Mutations in a helical minibinder against the tRNA-modifying protein YgfZ

The binder covered a surface of β-strands and adjoining loops on a YgfZ-like β-barrel domain-containing protein from Enterobacterales. The strands offered mostly leucine, alanine and valine, interspersed with polar groups, while the loops added charged side chains, a proline and a tyrosine. The binder was a 69-residue chain with three helices. All structures and effects of mutation were computed, and none was measured experimentally.

Target sequence: MVARAKFRGANKRALWTLSGTASRVPEAGEDTELKMGDNWRRTGTVLAAVQLDDGSLMVQVVMNNDMEPDSVFRVRDDAGSLSIKPLPYSLEED

Starting binder sequence: SEREKRRLLRRARRLKERALEALRDDPDEASLASQRYDAVLEAQRESDRAFFVLVGQLVRELERALAAQ

Predicted structure:
Amino acid sequence: MVARAKFRGANKRALWTLSGTASRVPEAGEDTELKMGDNWRRTGTVLAAVQLDDGSLMVQVVMNNDMEPDSVFRVRDDAGSLSIKPLPYSLEED
Amino acid sequence: SEREKRRLLRRARRLKERALEALRDDPDEASLASQRYDAVLEAQRESDRAFFVLVGQLVRELERALAAQ
């Protein structure tokens, strides 16, 4: 086993931008949930959320950086769903 | 108001830079602070409303964190 670097030995957190739908705009501090088969598990904490002009929701969440890119999330107990929005600038490959 | 956006961005950047200095021994928190600032820049491309909500929250949180040290 190797906790090789300091950043590997600590909980790595990342800011994720989620987009999609919800019945309400969550407040900072509310939980988001990750879909696990037929169930949902609390996984992240909302930092900010805003409803865009087209009605879609944009939610910033702090979670561990090991989330799968095709994961499905929701605002706690909400009927809508959110997906990970890729960062448009910092991960461009070149 | 484009002037107000630029003013708030400069304030947020200055606060972020001070926070990064204070977080020099905590690279995970420093990285998160930088990611939050970058997300404000991205929100600016999407919506003025998103920008003002996100930048305002970030500035408040950075000011509180710096005041607490």
């Amino acid at each position: 086993m190797v906790a090789r670097a300091k950043f590997r030995g600590a909980n790595k957190r990342a800011l994720w931008t989620l987009s999609g739908t919800a019945s309400r705009v969550p407040e900072a501090g509310e939980d988001t949930e990750l879909k696990m088969g037929d169930n949902w598990r609390r996984t992240g904490t909302v930092l900010a959320a805003v409803q865009l002009d087209d009605g879609s929701l944009m939610v910033q969440v702090v979670m561990n950086n090991d989330m799968e890119p095709d994961s499905v999330f929701r605002v706690r107990d909400d009927a809508g769903s959110l997906s990970i929005k890729p960062l448009p600038y910092s991960l461009e490959e070149d | 108001s484009e002037r107000e956006k630029r003013r708030l961005l400069r304030r947020a950047r200055r606060l972020k830079e001070r926070a990064l200095e204070a977080l020099r021994d905590d690279p995970d928190e420093a990285s998160l602070a930088s990611q939050r600032y970058d997300a404000v820049l991205e929100a600016q491309r999407e919506s003025d409303r998103a920008f003002f909500v996100l930048v305002g929250q970030l500035v408040r949180e950075l000011e509180r964190a710096l005041a607490a040290q």

In helix 2 of the starting binder, E29 formed a salt bridge with target R13, L32 lay against target A14, L15 and V62, and Q35 hydrogen-bonded to the backbone of target L15. Helix 3 rested on target A48, V50 and Q60. This design served as the current lead until a mutant surpassed it.

The mutant carrying D28→L and V53→M was predicted to bind far worse than the starting design. Binder D28 in helix 2 had only grazed target A10 and N11, and V53 in helix 3 had only grazed target A49. Hydrophobic leucine and longer methionine left no reliably modelled complex, a loss that such marginal contacts did not explain.

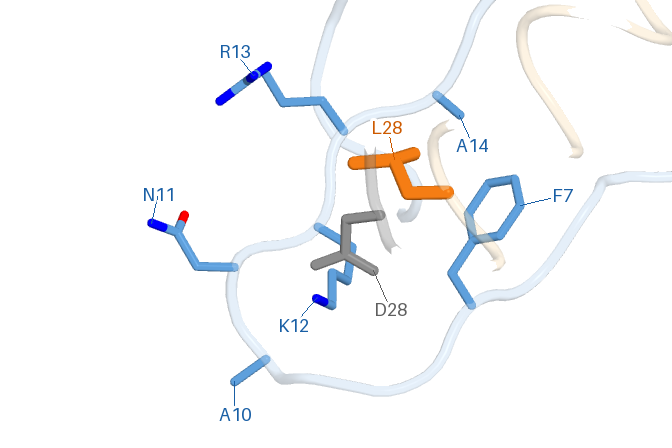
Binder D28→L near target N11 and R13, with the old side chain in gray, the new one in orange and target residues in blue. In every panel, a dashed line is a polar contact in that particular model; the text counts only contacts that most of the models share.

With A50→W and L54→H, predicted affinity fell sharply. Both positions lay in helix 3, where A50 had rested on target V50 and L54 on target A48 and Q60. The mutant could not be placed with confidence. Tryptophan may have crowded a close contact, or polar histidine may have been a poor substitute for leucine, but the effects were not separable.

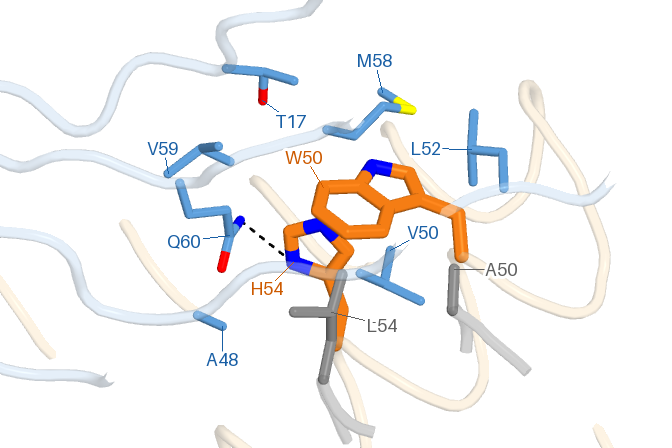
Binder A50→W and L54→H, with target A48, V50, M58 and Q60.

R45→Y, at the end of helix 2, decreased predicted affinity. The arginine had made only glancing contact with target P88, and the tyrosine mutant had no dependable binding orientation. A flexible, charged side chain had become a stiffer aromatic one, but the contacts did not reveal why this mattered.

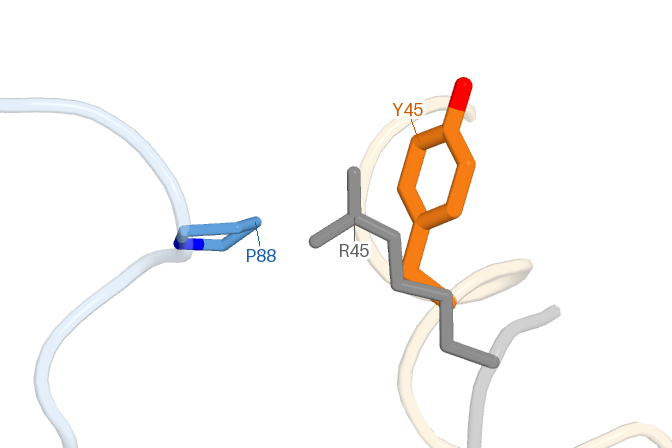
Binder R45→Y beside target P88.

Combining D28→S with L54→N made predicted binding much weaker. Serine removed a charge near target A10 and N11, while asparagine put a polar amide where leucine had met target A48 and Q60. The bound arrangement became uncertain. Loss of the leucine's nonpolar surface was a plausible cause, although the serine could also have contributed.

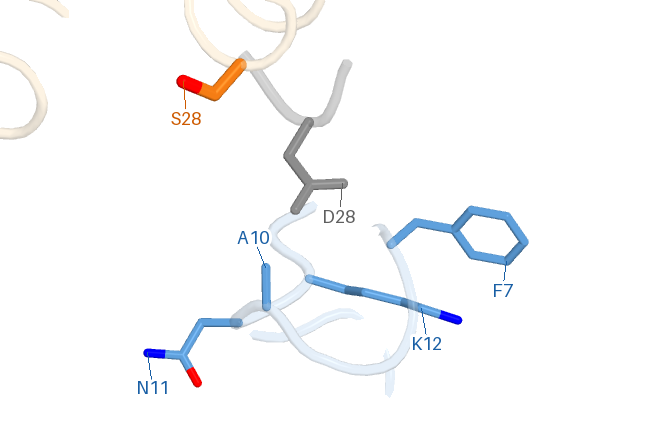
Binder D28→S near target A10 and N11, with the mutant superimposed on the earlier design's pose.

R36→I, S47→F and A50→M together produced a large decrease in predicted affinity. Binder R36 had leaned on target L47, S47 in the loop between helices 2 and 3 had brushed target L52, and A50 had sat against target V50. Although all the replacements were hydrophobic, like these partners, no convincing complex emerged. Shape and available space may have mattered as much as polarity.

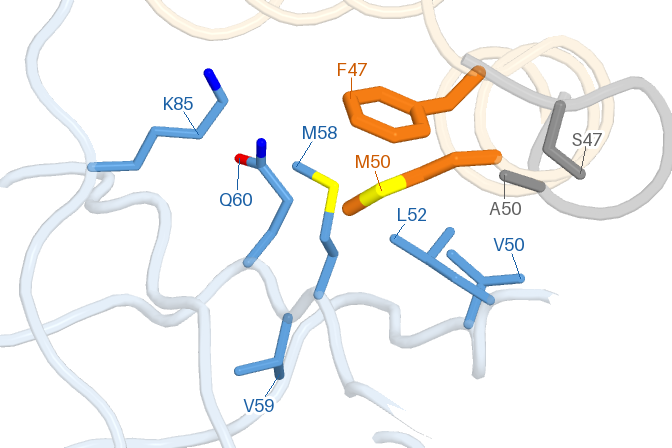
Binder A50→M and S47→F, with target V50, L52 and M58.

For the mutant with L32→Q, E46→D and Q57→D, predicted affinity fell steeply. Glutamine introduced polarity where L32 had met target A14, L15 and V62. The aspartates shortened the side chain that had formed a salt bridge with target K85 and placed a charge where Q57 had touched target A48. Any of these could have explained why the binder lacked a well-defined position.

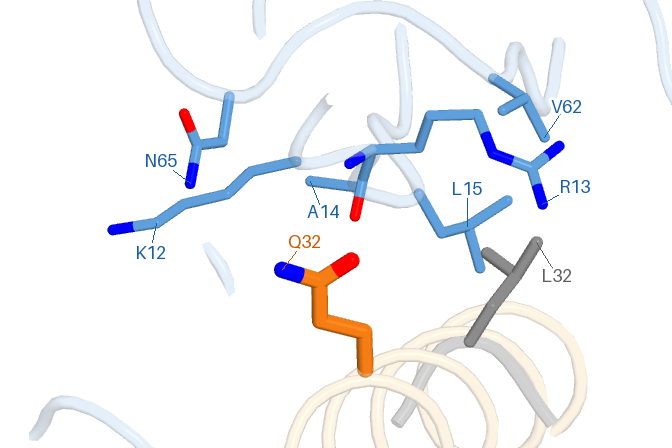
Binder L32→Q near target A14, L15 and V62, with the mutant overlaid on the earlier design's pose.

D38→Y in helix 2 left predicted affinity essentially unchanged. The aspartate had contacted and hydrogen-bonded to target Y89, whereas the tyrosine lay against target F7. Elsewhere, binder V53 gained contact with target V50, and binder L32 lost contact with target L15. Gains and losses apparently balanced, and the mutation was not retained.

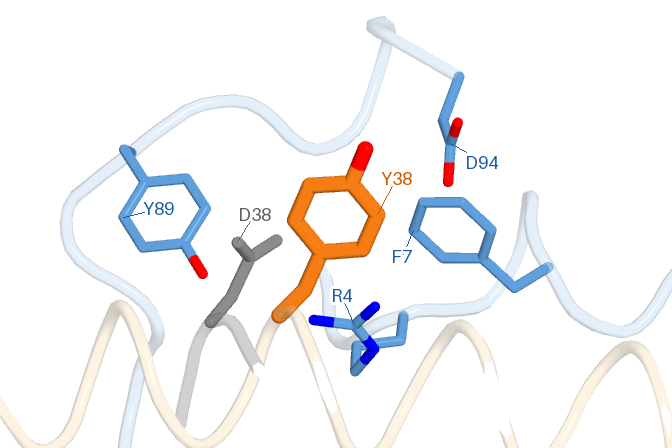
Binder D38→Y, with target F7 and Y89.

The single mutant R36→N was predicted to bind much worse. Arginine has a long aliphatic stem that can cover a nonpolar neighbour, and here it had lain against target L47. The shorter asparagine probably could not do the same, although the mutant complex was too uncertain to show this directly.

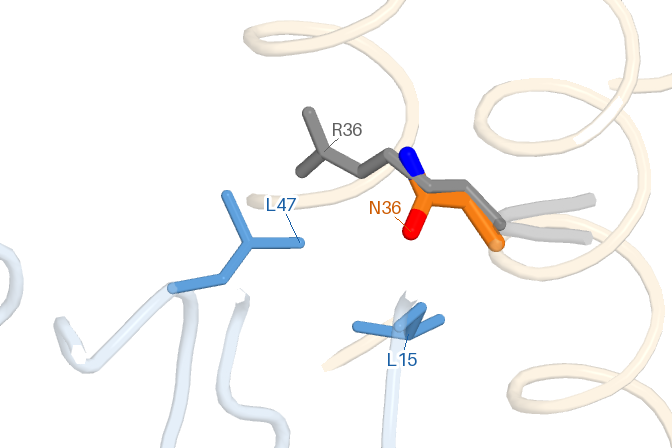
Binder R36→N, with target L15 and L47.

With D28→E, predicted affinity increased. Whereas aspartate had hardly reached the target, glutamate lay against target N11 and R13, formed a salt bridge with R13 and hydrogen-bonded to that residue's backbone. Its own backbone bonded to target N11, and binder V53 settled against target V50. The extra methylene apparently brought the negative charge within reach of the arginine, an interaction that neither leucine nor serine could have offered. This mutant became the current lead.

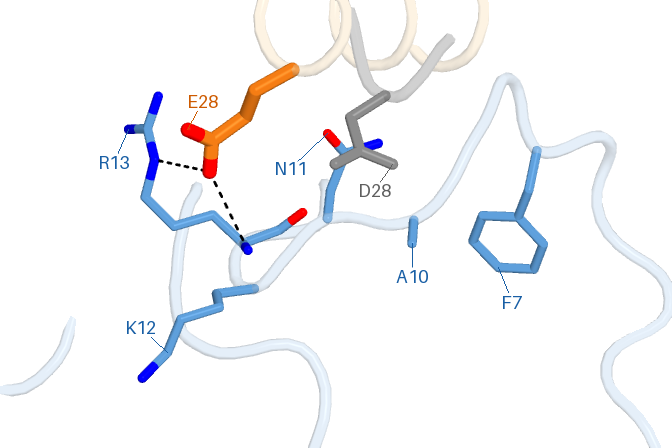
Binder D28→E, with target A10, N11 and R13.

Adding L58→Y to the current lead made no appreciable difference to predicted binding. Neither leucine nor tyrosine at this helix 3 position kept a persistent contact with the target, which probably explained the tolerance for a larger ring in this pose. Leucine was kept.

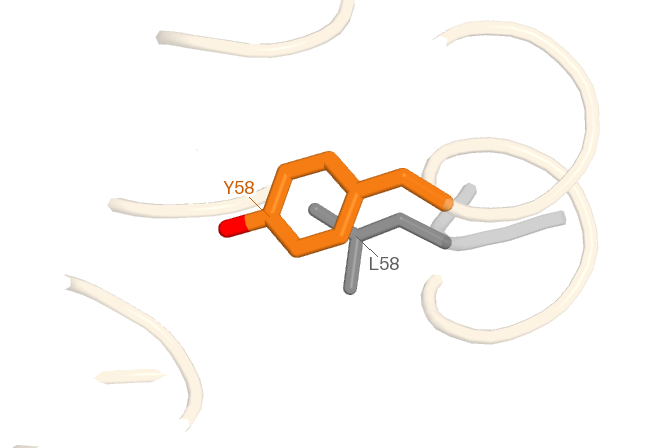
Binder L58→Y, with no target residue close enough to be drawn.

A19→V, A30→Q and E61→R, one in each helix, made predicted binding far weaker. Binder A19 and A30 had no sustained contact with the target, and E61 only skimmed target L47. The mutant had no trustworthy placement, which these contacts did not account for. Enlarging the alanines might have disturbed the binder's own helical packing.

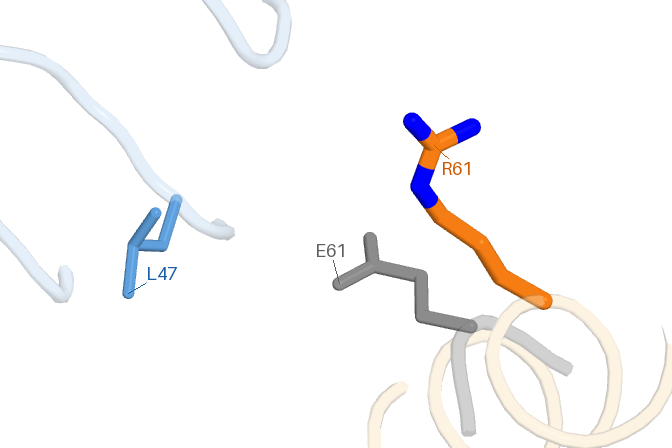
Binder E61→R near target L47, with the mutant superimposed on the earlier design's pose.

When E29→Q, R36→K and L54→H were introduced together, predicted affinity decreased greatly. Glutamine removed the charge that had paired with target R13, lysine replaced an arginine lying on target L15 and L47, and histidine replaced a leucine touching target Q60. No reliable complex resulted. Earlier mutants altered at binder positions 36 or 54 had also fared poorly, but no single mutation could be blamed here.

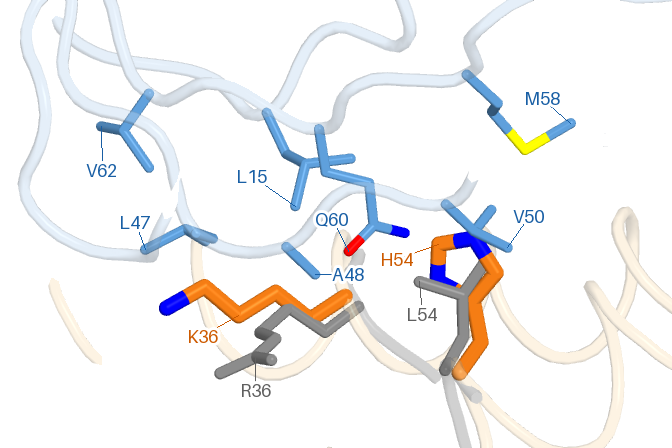
Binder R36→K and L54→H near target L15, L47 and Q60, with the mutant overlaid on the earlier design's pose.

When S31→H, E46→L and E61→R were combined, predicted affinity rose sharply. H31 in helix 2 gave up the serine's hydrogen bond to target N11 and made no lasting contact. L46 in the loop exchanged the salt bridge with target K85 for nonpolar contact with target M58. R61, replacing a glutamate that had skimmed target L47, lay against target A28 and hydrogen-bonded to its backbone.

The binder also shifted on the target. Its Q35 gained contact with target V62, and its A39 met target L15 while bonding through its own backbone to target Q60. Binder E28 no longer lay against target N11, and binder L32 left target A14 and V62. A better fit along the strands may have outweighed the lost contacts. No mutation was isolated, however, and E61→R had also appeared in a mutant predicted to bind far worse. All three were carried forward with D28→E in the current lead.

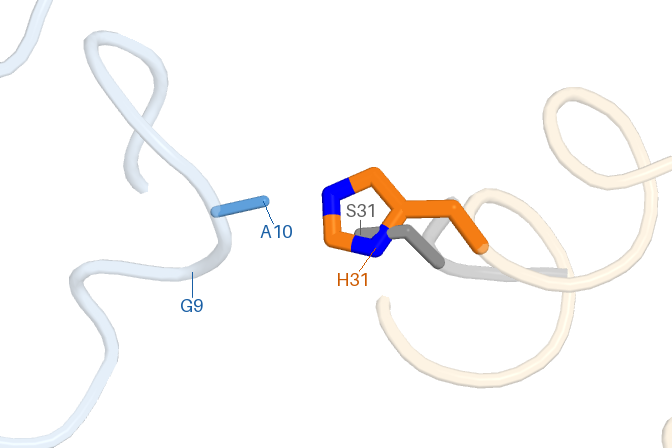
Binder S31→H near target G9 and A10, with the old binder superimposed on the new pose.

The mutant with A39→S and L58→Y was predicted to bind far worse than the current lead. Serine in helix 2 still hydrogen-bonded to target Q60 but lacked the alanine's contact with target L15. Binder L58 had by now come to rest on target L47 and A48, whereas tyrosine made no stable contact. The pose moved again, separating binder Q35 from target V62 and binder L54 from target A48 and A49. The once neutral L58→Y may have become costly after that position joined the interface, or the serine hydroxyl may have fitted poorly beside target L15.

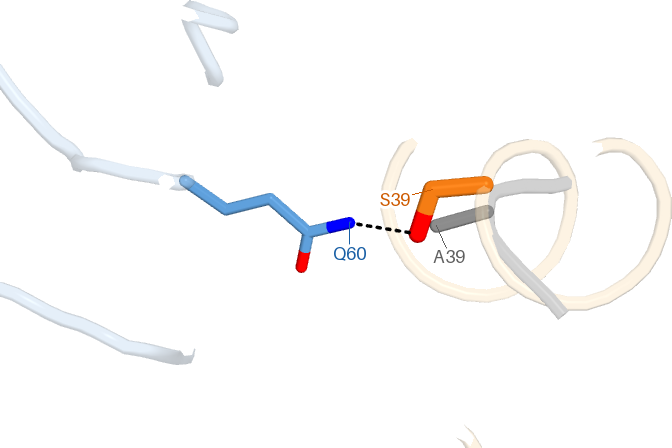
Binder A39→S beside target Q60, with the old binder overlaid on the new pose.

Predicted binding was stronger with E42→Q and R49→Q. In helix 2, Q42 kept the glutamate's contact with target L15, reached target L87 and hydrogen-bonded to target T17. In helix 3, R49 had bonded to the backbone of target Q51 and formed a salt bridge with target D53. Q49 instead lay against target L52 and hydrogen-bonded to both the backbone and side chain of D53. Neutral amides, which both donate and accept hydrogen bonds, may have suited these partly nonpolar sites better than charges. Neither mutation was tested alone, and both entered the current lead.

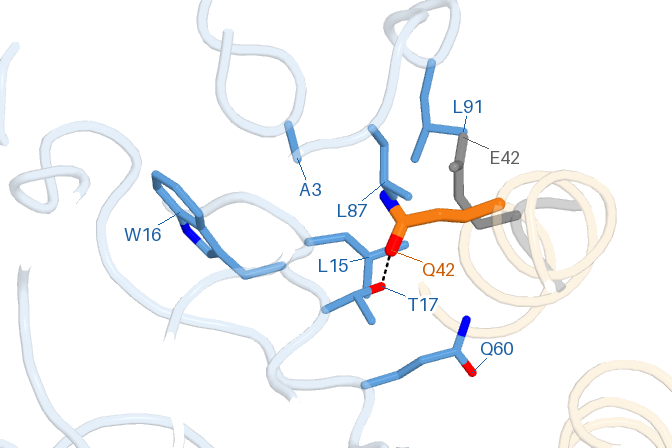
Binder E42→Q, with target L15, T17 and L87.

L54→G caused a large fall in predicted affinity. The leucine had covered target A48, A49, V50 and Q60, and without it the binder could not be positioned reliably. Glycine removes the side chain and tends to destabilize helices, so lost packing and a looser helix 3 were both plausible causes. The result agreed with those for the mutants containing histidine or asparagine here.

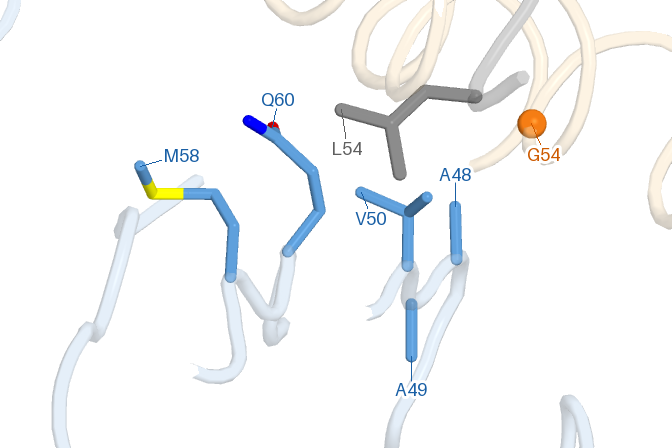
Binder L54→G, with target A48, A49, V50 and Q60.

The best design overall carried D28→E, S31→H, E42→Q, E46→L, R49→Q and E61→R. It was predicted to bind far better than the starting design, and its interface was modelled with confidence.

Final binder sequence: SEREKRRLLRRARRLKERALEALRDDPEEAHLASQRYDAVLQAQRLSDQAFFVLVGQLVRRLERALAAQ

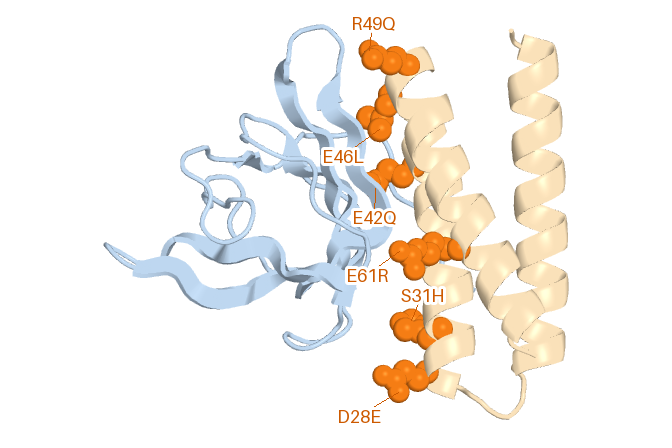
The whole final complex, with the target in pale blue, the binder in pale orange and side chains that differ from the start as orange spheres.

Overall, the predictions favored aliphatic side chains on helix 3 against the target strand running from L47 to V50. Binder L54 was central, flanked by V53 and L58, while Q57 touched target A48 and bonded to the backbone of target A49. On helix 2, the favored arrangement placed Q35 against target V62, a small A39 against target L15 and R45 against target P88, followed by a nonpolar loop residue, L46, against target M58 and K85. Glutamines at binder positions 42 and 49, favored as a pair, combined packing with hydrogen bonds to target T17 and D53. Glutamate at binder position 28 helped in the earlier pose, apparently by reaching target R13, although it was not among the main final contacts.

The predictions argued against replacing binder L54 with glycine or a polar residue, shortening R36 to asparagine, or exchanging R45 for tyrosine. Bulky residues at position 50, and serine at 39 together with tyrosine at 58, were also disfavored, though only on the evidence of combined mutations. Tolerance at a position was best reassessed whenever the pose shifted, because a residue that had been clear of the target could become part of the interface.